Shaping a nanobody against a Rieske domain

The target is a Rieske domain-containing protein from Pelagophyceae: MIFLGLTLLLAKGSSALAARSDIPRRSCAAAAAFVATKAQGATVQATDRKGAPVVASQWESAHNNGRTDLVAGLDGEPYILLTDDTGKLTEYALRAECTHLGCLVGPWDSARNRFVCPCHGSEYDRTGKVLRGPAPQSLKLAKVEVDDNDFVSLSTWIEPDFRV

The starting binder is a nanobody of 120 residues: QVQLQESGGGLVQAGGSLRLSCAASGSISGALALGWYRQAPGKQRELVAAILIFGSTDYANSVKGRFTISRDNAANTVYLQMNSLKPEDTAVYYCNVFIIRRGESGQSYWGQGTQVTVSS

A model of the two together, with the target as the first chain:
């Protein structure tokens, strides 16, 4: 759990948020304005296998039995969407790329309570936390956003990793 | 906004048990993670136990087998059962809840802490 709620700013800034002028430097905080990191601005509308926008309420209705599905997300890569126990999209999605050698992780296996990578058997829980190798790390997260038109987008995860 | 209130701390002899409770004023059913942290004098706050949105748990190595985190969604409460307590467990214990609401940055909520003192 993160303390500080990230109020601070920043990417990798430290307390000094950032002003920069002298550049002000506290430049790390550069953030500036803009902490212009490459990852910062990345948000992509999620699309289904036909390339259509994903509509959150329709997706939730179609997956109310806890099944997961893939969408195209950041960098055009496949991401896993899933629901919480109330049937709503979680606030995170999982990059389906196994952290061992990049194979596509399979769908949620409800009998095993795991995502399983078919290539070498790596296993992850429903938050994408790695439970069994050879994968060395948990699946990458993306933040789930839903716009005023009910369309799902995925953005870069800049929050704390809650799977400690 | 979620407000957290810990209770159940106190003084206990080594080998004893305590059960900490953390009552939340708002719903925690959608929280991504719920946890207990502790901070001993002169040390940094450290994670003791966490329970994630779908129930998986994690524990600091120093407490595995002795402490158990659990939650009761109906009571809106998180618990830490602490058995086989040692003087090294002496600290202020804090409850934490991490929530992301749609369209907002994630937020951590902290309680005020409850003192646990384990005498030898």
């Amino acid at each position: 759990m993160i303390f500080l709620g990230l109020t601070l700013l920043l990417a990798k800034g430290s307390s000094a948020l950032a002003a920069r002028s002298d550049i002000p430097r506290r430049s790390c905080a550069a953030a500036a304005a803009f902490v212009a990191t490459k990852a910062q601005g990345a948000t992509v509308q999620a699309t289904d296998r036909k390339g259509a926008p994903v509509v959150a309420s329709q997706w939730e209705s179609a997956h109310n039995n806890g099944r997961t599905d893939l969408v195209a997300g950041l960098d055009g890569e496949p991401y896993i969407l899933l629901t919480d126990d109330t049937g709503k999209l979680t606030e995170y999605a999982l990059r389906a790329e196994c952290t061992h050698l990049g194979c596509l992780v399979g769908p949620w296996d409800s009998a095993r309570n795991r995502f399983v990578c078919p290539c070498h058997g790596s296993e992850y829980d429903r938050t994408g936390k790695v439970l069994r190798g050879p994968a060395p790390q948990s699946l990458k997260l993306a933040k789930v956003e839903v716009d005023d038109n009910d369309f799902v987008s995925l953005s870069t995860w800049i929050e704390p990793d809650f799977r400690v | 906004q979620v407000q957290l209130q810990e209770s159940g701390g106190g003084l206990v002899q080594a080998g004893g048990s305590l059960r900490l409770s953390c009552a939340a004023s708002g719903s925690i059913s959608g929280a991504l993670a719920l946890g207990w942290y502790r901070q001993a004098p002169g040390k940094q706050r450290e994670l003791v136990a966490a329970i994630l949105i779908f129930g998986s748990t994690d524990y600091a190595n120093s407490v595995k087998g002795r402490f158990t985190i659990s939650r009761d969604n109906a009571a809106n409460t998180v618990y830490l059962q602490m058995n086989s307590l040692k003087p090294e467990d002496t600290a202020v214990y804090y409850c934490n809840v991490f929530i992301i609401r749609r369209g907002e940055s994630g937020q951590s909520y902290w309680g005020q802490g409850t003192q646990v003192t384990v005498s030898s």

The site is a patch of strands and loops on the target. The binder's Leu32, Ala33, Leu52 and Phe98 gather around target Phe162, its CDR2 reaches target Asp125 and Lys129, and its CDR3 runs past target Glu91, Lys143, Trp157 and Glu159. Numbering is sequential along each chain, with no antibody scheme. All structures and changes in binding here are computed, not measured.

The thing to know about Gly106Val is that it is predicted to weaken the interaction greatly. The binder's Gly106 makes a backbone hydrogen bond to target Glu159, whereas valine holds no lasting contact. Binder Leu52, Ser56 and Ile100 each lose a contact too, though Phe54 gains one. A branched side chain probably keeps this stretch of CDR3 from lying close to the target.

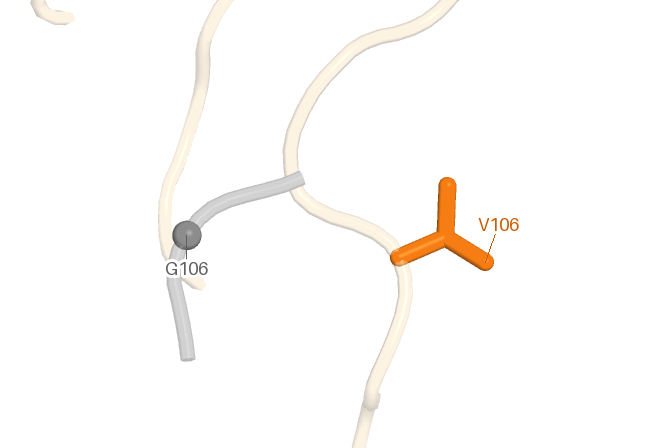
Gly106Val, with the old binder laid onto the new pose, in the close-up colours of gray for the old side chain, orange for the new and blue for target residues, none of which is near enough to draw here. Dashes in these pictures mark polar contacts in a single prediction; the text follows the consensus of the predictions, so the two can differ.

Here's the takeaway for Ile53Tyr with Ser108Val: predicted binding deteriorates sharply. The binder's Ile53 only grazes target Asp84, Asp85, Tyr92 and Thr127, and its Ser108 has no stable partner. The variant cannot be placed reliably. Tyrosine may crowd CDR2, but either swap could be responsible.

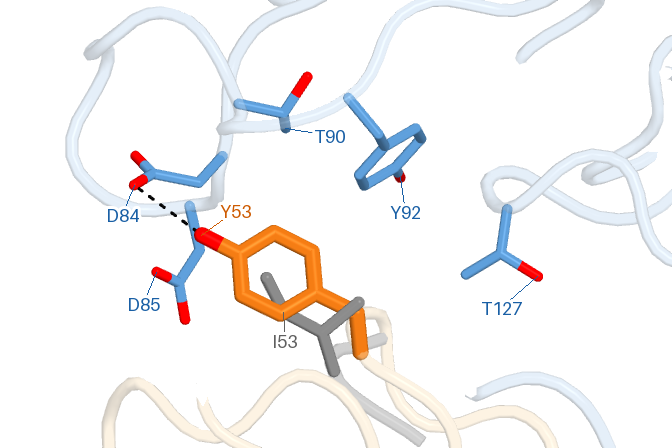
Ile53Tyr beside target Asp84, Asp85, Thr90, Tyr92 and Thr127.

After Ile53Val and Phe98Leu, the binder is expected to show a large loss in affinity. No dependable pose emerges. Valine trims a lightly engaged residue, while leucine removes the binder's ring from target Pro160 and Phe162. I suspect the missing ring, though this pair cannot settle it.

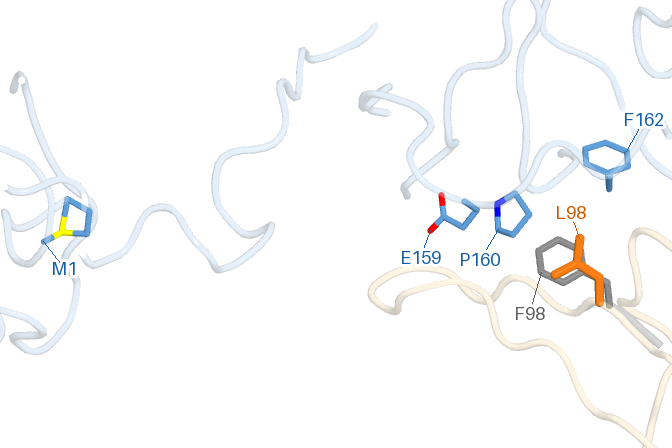
Phe98Leu with target Met1, Glu159, Pro160 and Phe162.

The binder with Leu52Trp and Ser105Asn is predicted to fall far short of the working design, and its placement is uncertain. Its Leu52 nestles against target Thr127, Phe162 and Arg163, where tryptophan may be too big. Its Ser105 just brushes target Lys143 and Glu159, but could still share the blame.

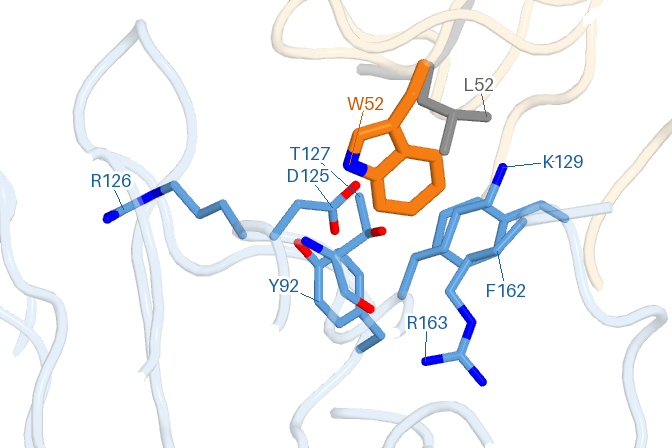
Leu52Trp, laid onto the earlier pose, among target Tyr92, Asp125, Arg126, Thr127, Lys129, Phe162 and Arg163.

The thing to know about Phe54Trp with Ser105Pro is that the pair greatly weakens the modelled interaction. The binder's Phe54 rests on target Leu82, Asp84, Asp85, Thr90 and Arg126, and the variant has no credible pose. The larger ring might not fit, or proline might constrain CDR3 awkwardly.

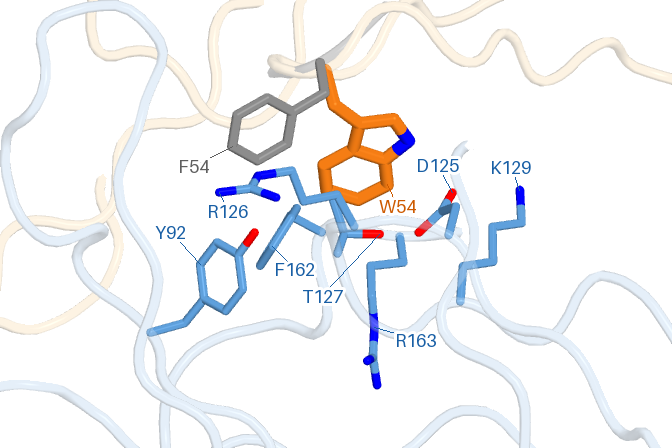
Phe54Trp, laid onto the earlier pose, with target Tyr92, Asp125, Arg126, Thr127, Lys129, Phe162 and Arg163.

Here's the takeaway for Ile100Leu: predicted binding improves. Leucine keeps isoleucine's contacts with target Glu91, Trp157 and Glu159 and adds Lys143, although binder Phe54 lets go of target Asp85. Moving the branch one carbon outward seems to let the same hydrophobic bulk reach the aliphatic stem of the lysine. Leu100 joins the working design.

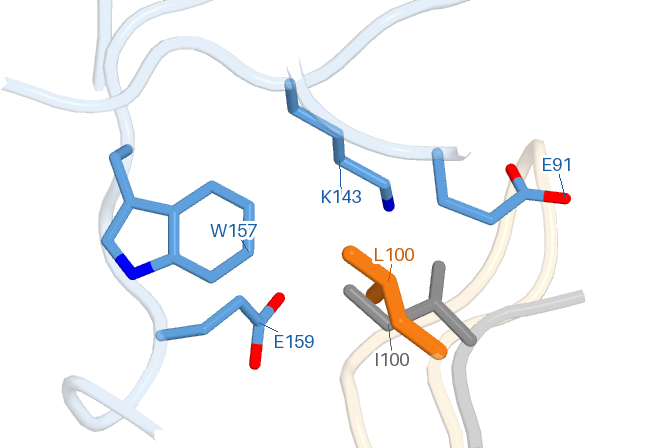
Ile100Leu against target Glu91, Lys143, Trp157 and Glu159.

After Leu52Trp and Phe98Arg, the binder shows a steep drop in computed affinity. It finds no convincing pose. Both binder positions touch target Phe162, so one swap adds bulk and the other adds charge to the same nonpolar cluster. Either could disrupt it.

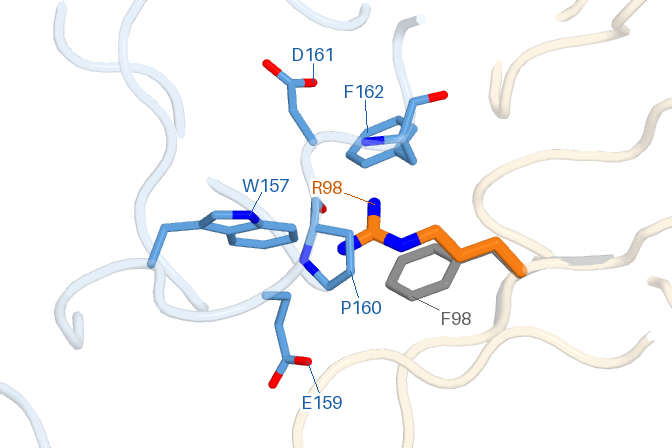
Phe98Arg, laid onto the earlier pose, near target Trp157, Glu159, Pro160, Asp161 and Phe162.

The binder with Leu52Glu and Ser105Asp is expected to underperform the working design. Its Glu52 keeps target Thr127 and picks up Val164, but gives up Phe162 and Arg163 and sits near Asp125. Its Asp105 lies near target Glu159, so both new carboxylates meet like charges, a plausible cost. Among other shifts, binder Ser56 loses its hydrogen bond to target Asp125.

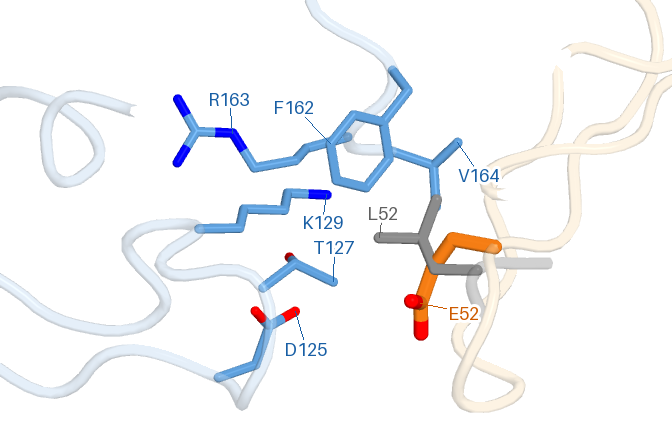
Leu52Glu with target Asp125, Thr127, Lys129, Phe162, Arg163 and Val164.

The thing to know about Phe98Met is that it severely weakens the predicted interaction. Even this lone swap leaves the binder without a trustworthy pose. Methionine is hydrophobic but flexible, so I infer that target Pro160 and Phe162 prefer a flat aromatic face, which also fits the leucine and arginine variants.

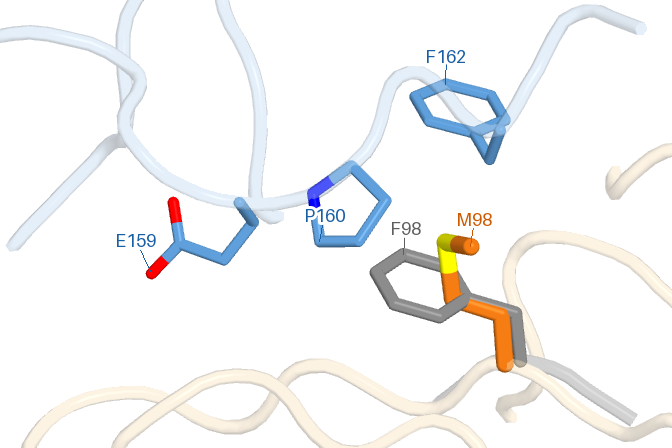
Phe98Met beside target Glu159, Pro160 and Phe162.

Here's the takeaway for Ser105Tyr: computed binding deteriorates badly. The pose becomes unreliable, which the binder serine's faint contacts with target Lys143 and Glu159 do not explain. Serine may suit the local shape of CDR3, since the asparagine, proline and aspartate variants also lose ground, albeit with second swaps.

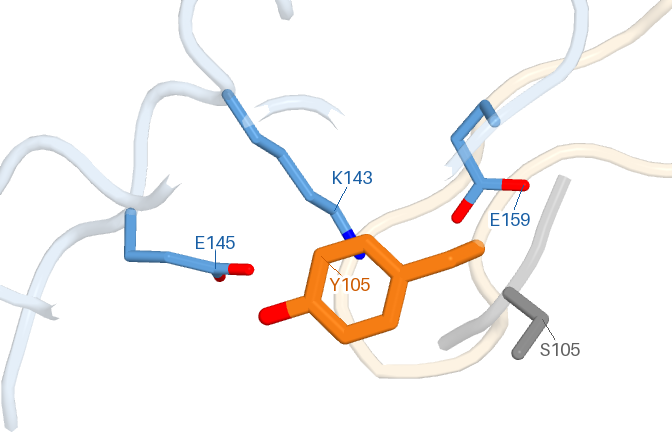
Ser105Tyr, laid onto the earlier pose, near target Lys143, Glu145 and Glu159.

After Phe98Tyr and Gly106Ala, the binder shows a predicted gain in affinity. Its Tyr98 keeps a ring on target Pro160 and Phe162 and adds a hydrogen bond to the Pro160 backbone. Its Ala106 preserves the backbone hydrogen bond to target Glu159 and now also leans on that residue, so a methyl apparently fits where valine does not. The credit cannot be divided, and both swaps are carried forward.

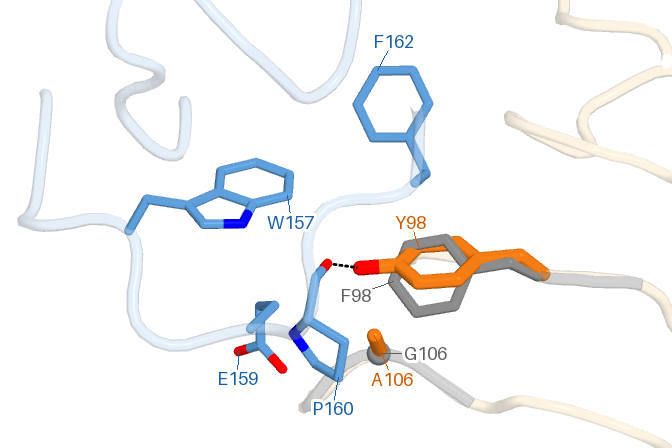
Phe98Tyr and Gly106Ala with target Trp157, Glu159, Pro160 and Phe162.

The binder with Ile99Met is predicted to trail the working design by a wide margin. It no longer docks convincingly, yet its Ile99 has no persistent target contact to lose. The isoleucine may support the loop from within, but that is a guess.

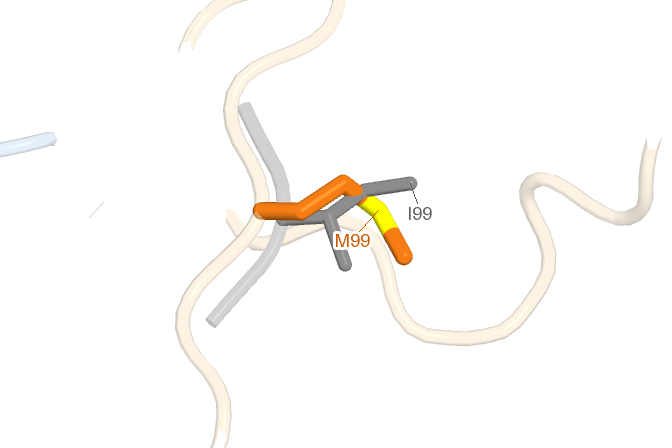
Ile99Met, laid onto the earlier pose, with no target residue near enough to draw.

The thing to know about Leu52Glu on its own is that it greatly weakens the modelled interaction. The binder's glutamate hydrogen bonds to target Thr127 and the Val164 backbone, but again abandons Phe162 and Arg163 and approaches Asp125. Binder Asp58 loses its salt bridge to target Lys129, and binder Tyr98 no longer rests on target Pro160. The new hydrogen bonds seem too little to repay repulsion and lost packing.

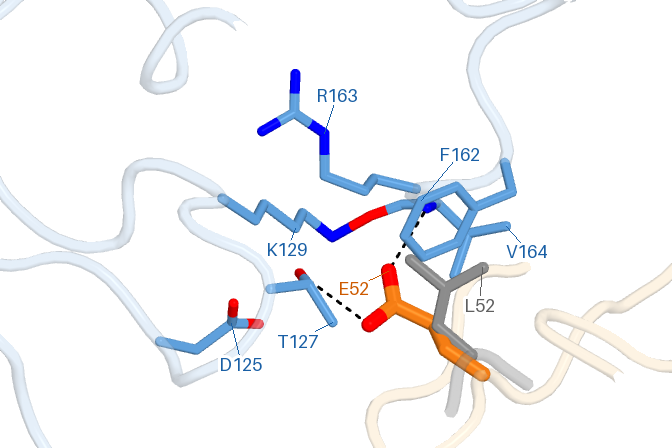
Leu52Glu, with the old binder laid onto the new pose, among target Asp125, Thr127, Lys129, Phe162, Arg163 and Val164.

Here's the takeaway for Ala33Lys with Ser56Thr: binding is predicted to improve. The binder's Lys33 touches target Phe162 as alanine does, and its Thr56 retains the hydrogen bond to target Asp125. The partners are unchanged, so the contacts explain neither the gain nor which swap supplies it. Both enter the working design.

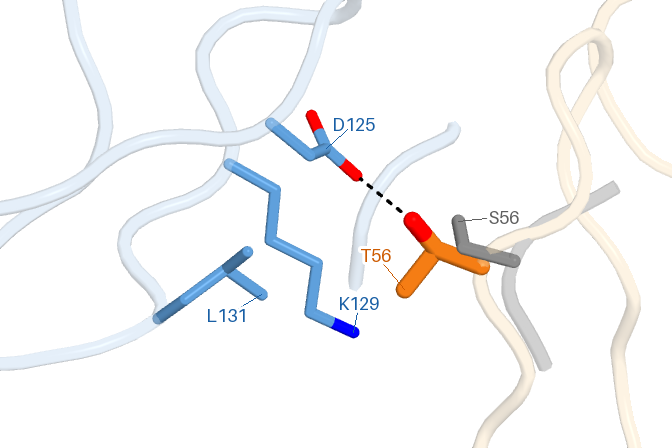
Ser56Thr beside target Asp125, Lys129 and Leu131.

After Lys33Ile, the binder is expected to lose much of its affinity relative to the working design. With isoleucine replacing the lysine that lies against target Phe162, no reliable pose is found. Alanine and lysine are both unbranched, so branching near the backbone may be the trouble.

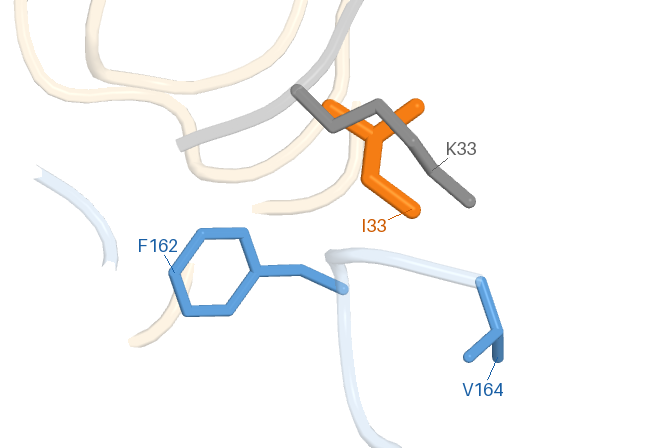
Lys33Ile, laid onto the earlier pose, near target Phe162 and Val164.

The best design overall carries Ala33Lys, Ser56Thr, Phe98Tyr, Ile100Leu and Gly106Ala. It has a confidently modelled interface and is predicted to bind far better than the start: QVQLQESGGGLVQAGGSLRLSCAASGSISGALKLGWYRQAPGKQRELVAAILIFGTTDYANSVKGRFTISRDNAANTVYLQMNSLKPEDTAVYYCNVYILRRGESAQSYWGQGTQVTVSS

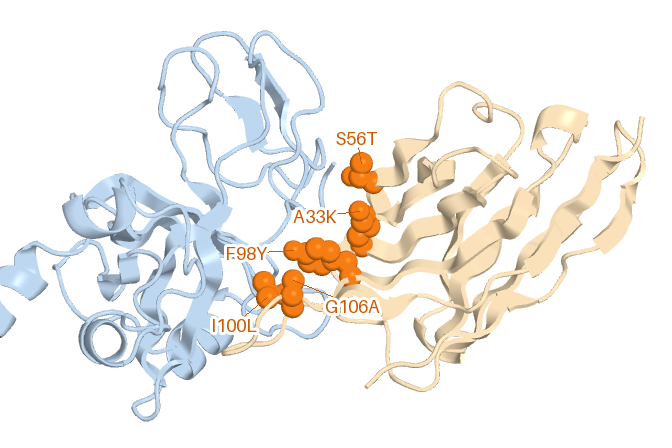
The final complex, target in pale blue and binder in pale orange, with side chains that differ from the start as orange spheres.

The predictions favor a binder that surrounds target Phe162 with leucines at 32 and 52, an unbranched side chain at 33 and an aromatic ring at 98, where tyrosine can also bond to the target's Pro160 backbone. In CDR2, the best design rests Phe54 on target Asp84, Thr90 and Arg126, offers a hydroxyl at 56 to target Asp125, and pairs Asp58 with target Lys129.

In CDR3, they favor leucine at 100 against target Lys143 and Trp157, and a very small residue at 106 whose backbone can reach target Glu159. Binder Arg102 forms a salt bridge with target Glu91, and the backbones of binder Gly103 and Glu104 bond to target Glu145 and Lys143, though these positions are never varied. The predictions argue against acids near target Asp125 or Glu159, non-aromatic residues at 98, and beta-branched ones at 33 or 106. They also favor keeping the binder's Ile99 and Ser105, which make little or no contact yet prove costly to replace.